# A nanobody interface with a DeoR family regulator

The target was a DeoR family transcriptional regulator from Burkholderiales.

Target sequence: MRTRSAALAVNERQRKILERLMEAGDGGFLGGMTADKYSKITGASKATATRDLADLLQKDLLLVEGVGKATRYVVNVAGWNGTPG

Starting nanobody, numbered sequentially along the chain: EVQLLESGGGLVQAGDSLRLSCAASGRTSRIPKQGWFRQAPGKEREFVAAIKVIDGGTYYADSVKGRFTISRDNAKNTVYLQMNSLKPEDTAIYYCAAKVLLIDPETNFVEILDYWGQGTQVTVSS

Here is the predicted structure of the unmutated complex.
């Protein structure tokens, strides 16, 4: 059985970030992605990082957790009878 | 592609323990979430347990909480389901599952898919 989003285009910065989030394991991005971490990893401005992350949210590839300064982005793996993303 | 292979099923008595294993092979660096489902005869497949690879967070169906434990061995790309205090109603085919993020490096197209193993039979006699 497959549950999927439609295939979605992302830019090179966004791809790099998604790959990094997927490699997290024990030593990765515990606590999720932030705009500051995005900027450091991709070399993009904070404004670009914020726009790229918002685009990934709109595409349902990320979920947002926390509020304000505690905002974190995690990969959207929602499903399986109520397990959180 | 990702392949999932379950093992460890068998016939046990009520009250016994059993450990299921799910080895993942292929492009396993793209698996943010793994889990177990089960299907008893004449019933729909139901969720049992899941683990988020990124942070190790675990989730369980109410019917197995306190008895079953999901864990992952990162070095072996293997997920386990430790089943304690087994009951006859736990009898089912147990399926390993993985949510996989596929990224095409030439086009940067992304999709999220569920992959399933072939299943392993667990039978609990009273």
């Amino acid at each position: 059985m497959r549950t999927r989003s439609a295939a979605l285009a992302v830019n090179e910065r966004q791809r790099k970030i998604l790959e990094r989030l997927m490699e997290a394991g024990d030593g990765g991005f515990l606590g999720g992605m932030t705009a500051d971490k995005y900027s450091k990893i991709t070399g993009a401005s904070k404004a670009t990082a914020t726009r790229d992350l918002a685009d990934l949210l709109q595409k349902d590839l990320l979920l947002v957790e926390g509020v304000g300064k505690a905002t974190r982005y995690v990969v959207n793996v929602a499903g399986w009878n109520g397990t959180p993303g | 592609e990702v392949q999932l292979l379950e093992s460890g099923g068998g016939l046990v008595q009520a009250g016994d323990s059993l450990r299921l294993s799910c080895a993942a092979s292929g492009r396993t660096s793209r698996i943010p979430k793994q889990g177990w489902f089960r299907q008893a005869p004449g019933k729909e497949r139901e969720f049992v347990a899941a683990i988020k690879v990124i942070d190790g967070g675990t989730y369980y169906a109410d019917s197995v909480k306190g008895r079953f434990t999901i864990s992952r061995d990162n070095a072996k790309n293997t997920v386990y389901l430790q089943m304690n205090s087994l009951k006859p109603e736990d009898t089912a085919i147990y399926y390993c599952a993985a949510k996989v993020l596929l990224i095409d490096p030439e086009t940067n197209f992304v999709e999220i898919l569920d992959y399933w193993g072939q299943g392993t039979q667990v039978t609990v006699s009273s």

Every structure and binding outcome here is a prediction drawn from a modeled interface, and none was measured.

## The target's helical surface, strands and tail

Round 1 introduced I54T+Y59N+I103P+L113R, and predicted binding was reduced. In the starting binder, Y59 lay against target T83 and P84, I103 against target R15, and L113 against target R2 and R4, while I54 only grazed the surface. The mutant could not be placed reliably, so its contacts were unknown. Proline may have distorted CDR3, or the new arginine may have been repelled by the target's own. The starting sequence remained the working design.

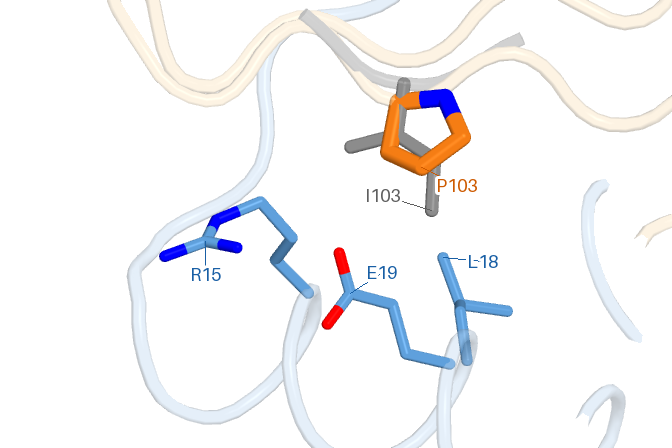
Binder I103P, with the old side chain in gray, the new one in orange, and target R15, L18 and E19 in blue. The close-ups each come from a single predicted structure, whose polar contacts are dashed; the text follows the consensus of the predictions, so the two can differ.

In round 2, the P32L+I54R variant was predicted to bind more tightly. In CDR1, binder L32 kept proline's contacts with target M22 and V77 and also reached V75. In CDR2, R54 formed a salt bridge with target E65 and leaned on V74. Fuller hydrophobic contact and the new charge pair plausibly outweighed the loss of binder K33's hydrogen bond to target T83 and of binder Y59's contacts with the target's C-terminal tail. Both mutations entered the working design.

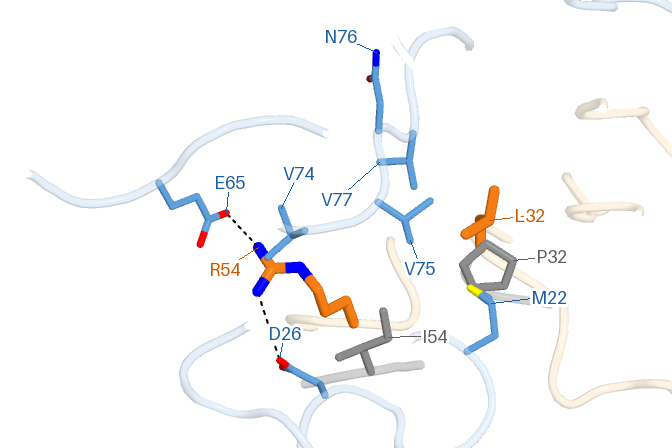
Binder I54R and P32L, shown with target M22, E65, V74, V75 and V77.

G35K+K99N, in round 3, was computed to be strongly unfavorable and was discarded. Binder K99 had rested against target G79 and W80, with binder G35 at the edge of the same tryptophan. No dependable model of the mutant complex emerged. A lysine in place of glycine may have crowded W80, and the short asparagine may have failed to replace the long carbon chain of K99.

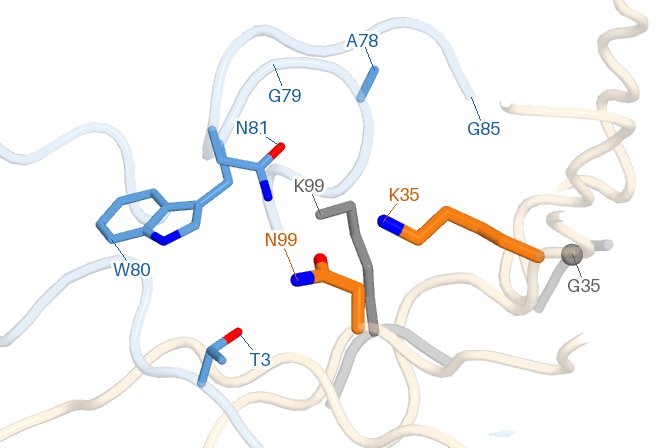
Binder K99N and G35K beside target A78, G79, W80 and N81.

## CDR3 at the target's termini, CDR1 and CDR2 at its strands

Round 4 tested Q34V+D104Y+L113M+D114N, which underperformed in silico and was not kept. Binder N114 gave up aspartate's contact with target W80 and formed a backbone hydrogen bond with target T3. Binder M113 still met target R4, and binder W116 gained contact with target M1. Binder position 34 stayed marginal, while Y104 lost a faint contact with target R15. The additions at the target's N-terminus may have been poor compensation for less contact with W80, although no mutation was tested alone.

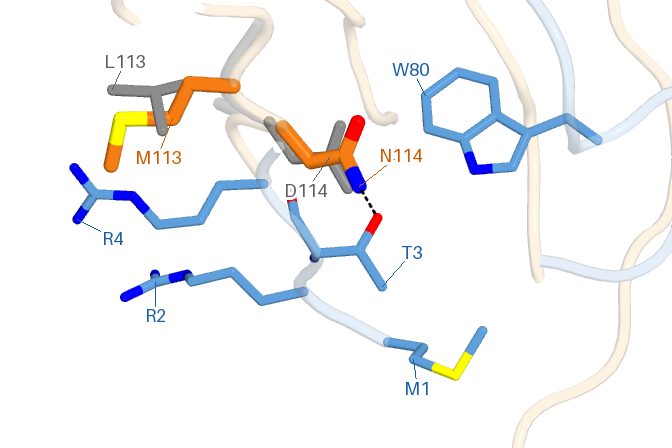
Binder D114N and L113M with target M1, R2, T3, R4 and W80.

With L32F+R54K+A98S+P105Y in round 5, predicted binding was greatly reduced, and the working design stood. The mutations replaced binder L32 on the target's M22, V75 and V77 patch, R54 at target E65, P105 at target R15, and A98 on the fringe of target W80. The variant had no trustworthy placement. Lysine preserved the charge but lacked arginine's reach, and either new aromatic ring could have been too bulky, so the cause stayed unresolved.

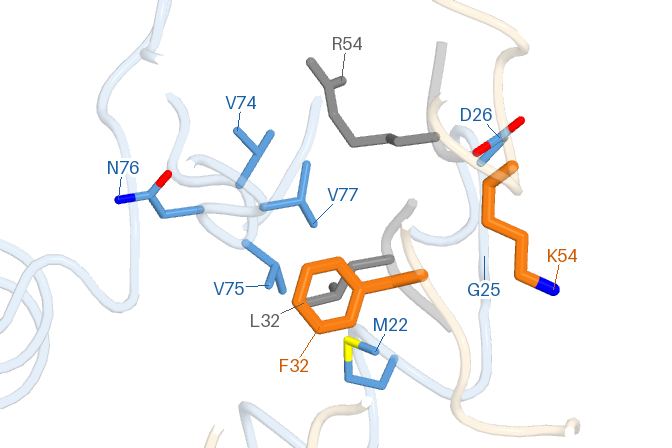
Binder L32F and R54K near target M22, V74, V75 and V77.

Round 6 brought A98L+L113M and left predicted binding essentially unchanged. Binder L98 was as peripheral to target W80 as alanine had been, while M113 touched target R2 as well as R4. Elsewhere, binder K52, R54 and Y59 picked up target G85, F29 and T83, respectively, and binder K99 lost target G79. The added contacts brought no clear advantage, and neither mutation was carried forward.

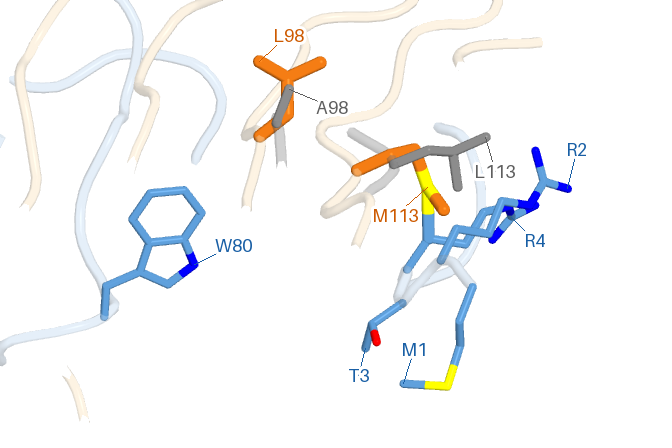
Binder L113M and A98L alongside target R2, R4 and W80.

The Q34N+R54I variant of round 7 was predicted to bind more weakly and was set aside. Restoring isoleucine at binder position 54 removed the salt bridge to target E65 and the contact with V74, leaving only a light brush with target F29 and L30. Binder N34, like glutamine, hardly engaged target W80. Loss of the arginine was therefore the likelier cause, which suggested that it had contributed in round 2.

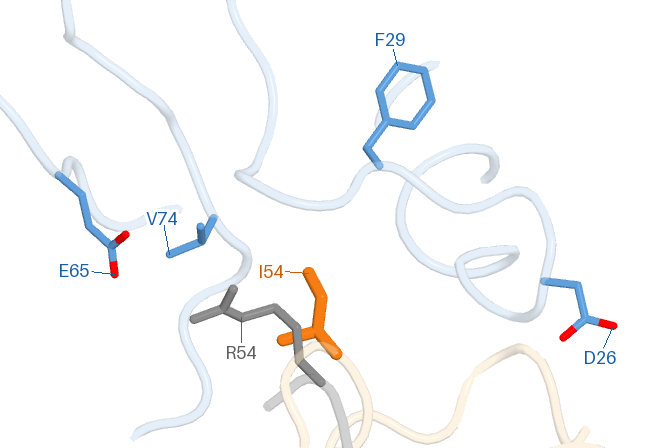
Binder R54I with target D26, F29, E65 and V74.

## Around target M22 and W80

Round 8 combined S29G+L32Y, and the pair was computed to be highly unfavorable. Binder S29 had only skimmed target M22, whereas L32 had sat against M22, V75 and V77. The mutant complex could not be modeled with confidence. A rigid ring with a polar hydroxyl may have fitted this nonpolar patch poorly, though glycine could also have loosened CDR1. The working design kept S29 and L32.

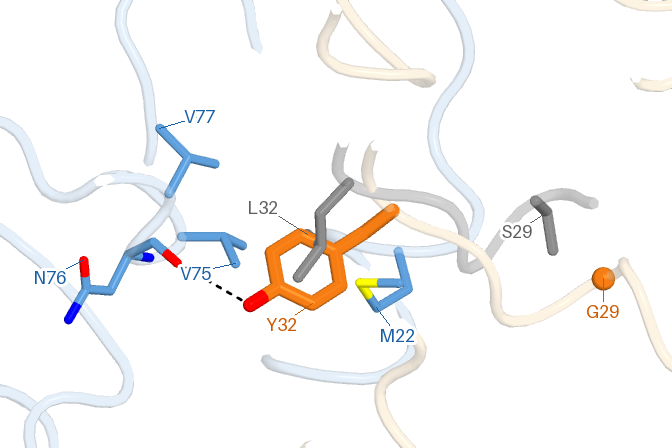
Binder L32Y and S29G next to target M22, V75, N76 and V77.

After D55E+A98P in round 9, predicted binding was reduced, so both were dropped. Neither acidic residue at binder position 55 held a stable target contact, and P98 lost alanine's slight touch on target W80. The larger changes lay elsewhere: binder R54 left target E65 and V74, and binder P105 left target R15. Residues with little direct contact can still position a loop, and these mutations may have shifted CDR2 and CDR3.

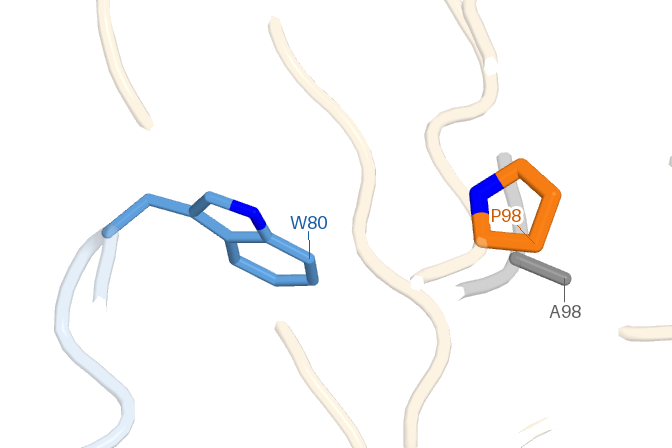
Binder A98P and target W80.

D55K+D114L followed in round 10 and underperformed the working design in silico, leaving it in place. Binder L114 stayed against target W80 and added a backbone hydrogen bond to target T3, while binder I112 gained target L61. However, binder K55 scarcely reached target G27, K99 lost target G79, and R54 again parted from target E65 and V74. Both variants that replaced D55 had lost these arginine contacts, hinting that the aspartate helped orient its neighbor.

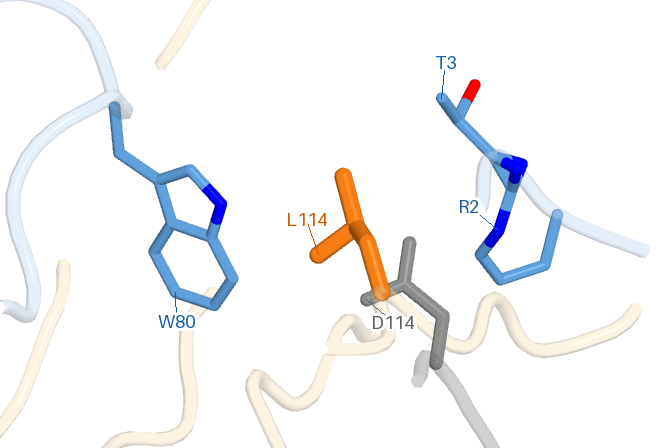
Binder D114L shown with target R2, T3 and W80.

## The target's N-terminal segment and hydrophobic patch

In round 11, Q34T+E111A improved predicted binding, and both mutations joined the working design. Binder A111 retained contact with target A7 but gave up glutamate's salt bridge to target R4. Binder T34 remained at the margin of target W80. Meanwhile, binder L32 and R54 both gained target F29, and binder K52 hydrogen-bonded to the backbone of target G85. The local contacts did not explain the gain, but CDR1 and CDR2 may have settled more closely. In this combination, the salt bridge to R4 was dispensable.

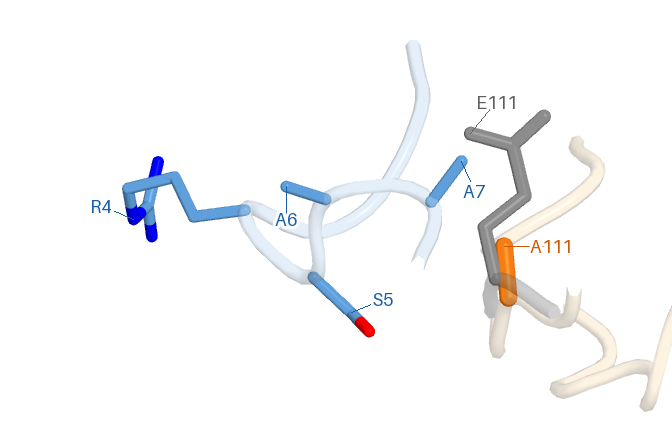
Binder E111A beside target R4, S5, A6 and A7.

Round 12 tried L32F+Y59L, giving a variant that was predicted to bind much more weakly and was not retained. Binder F32 still met target M22, V75 and V77, but exchanged F29 for L21. Binder L59 touched target T83 as tyrosine had. Such modest changes did not account for so large a drop. Still, every variant with an aromatic residue at position 32 had fared badly, consistent with a site better shaped for leucine, though each carried other mutations.

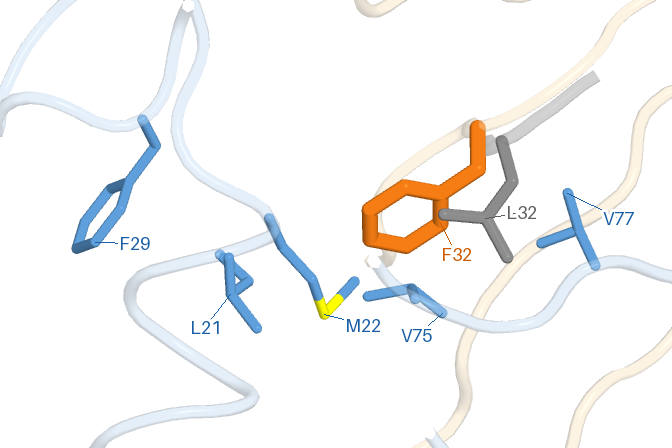
Binder L32F among target L21, M22, F29, V75 and V77.

For K99Y+P105Y+N108I+A111M in round 13, predicted binding was sharply reduced, and the working design was unaltered. Binder K99 had lain along target V77, G79 and W80, with P105 at target R15 and A111 at target A7. Binder N108 had paired with the backbone of target V10 and hydrogen-bonded to R15. The mutant's arrangement was too uncertain to read. Isoleucine's side chain cannot make hydrogen bonds, and the other replacements added bulk, so either effect could have mattered.

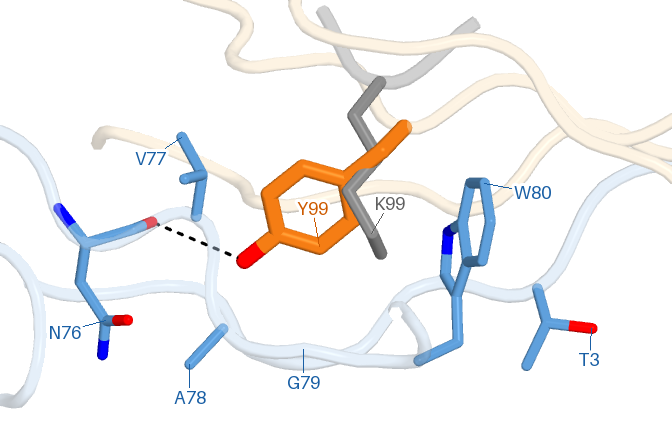
Binder K99Y near target V77, A78, G79 and W80.

## Along CDR3

Round 14 made L32M+N108Y+V110M+I112V, a set that underperformed by a wide margin in silico and was rejected. Binder N108 and V110 had formed backbone hydrogen bonds with target V10 and L8, and the V110 side chain had nestled among target V10, L18 and L61. Binder L32 had occupied the patch around target M22, while I112 made only glancing contacts. No reliable complex was obtained. Larger side chains at 108 and 110 may have pushed the paired backbones apart, but their effect could not be separated from the rest.

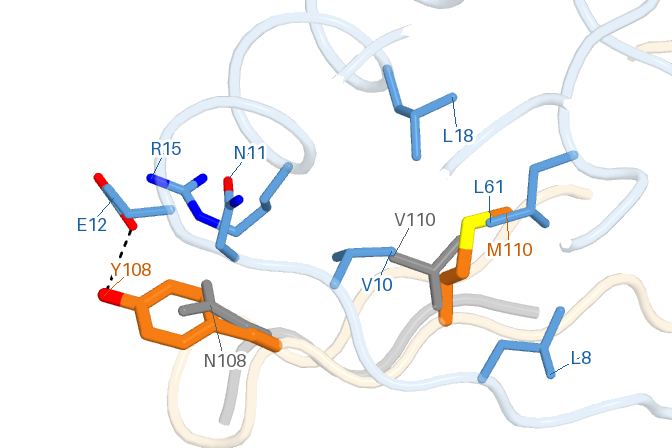
Binder N108Y and V110M with target L8, V10, R15, L18 and L61.

R30P+I31L+G35D+F109L, in round 15, was computed to be unfavorable and went no further. Binder D35 gained a hydrogen bond and close contact with target W80, but binder K33 and F47 both lost that tryptophan. Binder P30 kept target M22, L31 slipped away from it, and L32 lost target F29. Binder L109 held target A9 but not A7. One reading was that a charged side chain at position 35 disturbed the pocket around W80, as lysine might have done in round 3.

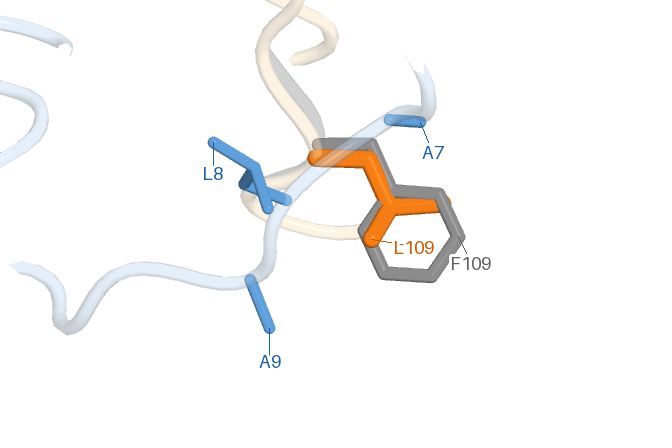
Binder F109L alongside target A7, L8 and A9.

Round 16 introduced A98F+K99M+L102R+F109L, which outperformed the working design in silico and was adopted. Binder M99 kept target V77 and W80 and exchanged G79 for R4. Binder F98 only brushed W80, R102 had no lasting contact, and L109 again held just target A9. Elsewhere, binder R30 gained a salt bridge to target E19, while L32 lost target F29. Methionine is long and flexible like lysine but uncharged, so it may have suited the surroundings of W80 better than lysine, short asparagine or bulky tyrosine. Its contribution was not isolated, however.

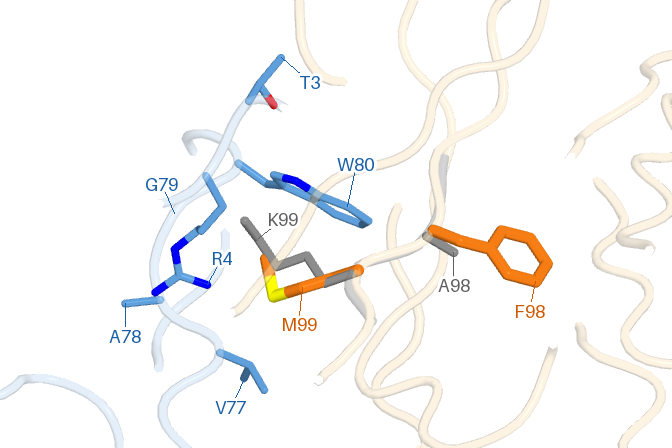
Binder K99M and A98F with target R4, V77, G79 and W80.

## The interface as a whole

The best design overall carried P32L+Q34T+I54R+A98F+K99M+L102R+F109L+E111A. It was predicted to bind far more tightly than the starting nanobody, with moderate confidence in the modeled interface.

Final sequence: EVQLLESGGGLVQAGDSLRLSCAASGRTSRILKTGWFRQAPGKEREFVAAIKVRDGGTYYADSVKGRFTISRDNAKNTVYLQMNSLKPEDTAIYYCAFMVLRIDPETNLVAILDYWGQGTQVTVSS

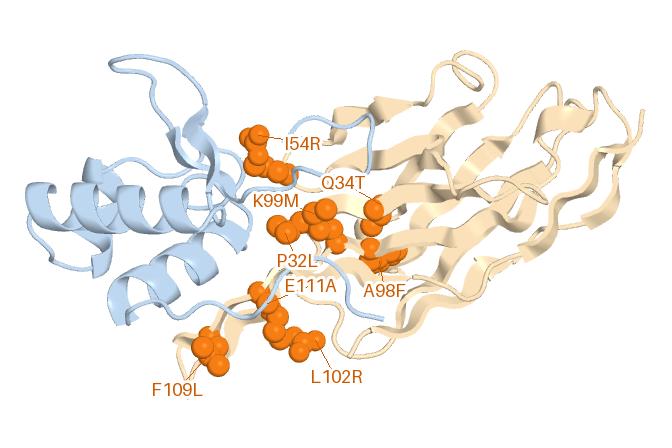
The whole final complex, with the target in pale blue, the binder in pale orange, and side chains that differ from the start as orange spheres.

The predictions favored a binder that surrounded target W80, using K33, F37, A50, A97, D114 and a long, flexible side chain such as methionine at 99. They also favored leucine at binder position 32 against target M22, V75 and V77, and arginine at 54 reaching target E65, with binder D55 retained beside it. Along CDR3, the preferred arrangement paired the backbones of N108, V110 and I112 with target V10, L8 and S5. It kept a small polar residue at 108 for target E12 and R15, and a compact hydrophobic one at 110 for target V10, L18 and L61.

The predictions disfavored variants with aromatic rings at binder position 32, charged replacements for G35, asparagine or tyrosine at 99, or bulkier residues at 105, 108 and 110. Because mutations always came in groups, these preferences remained inferences about individual positions.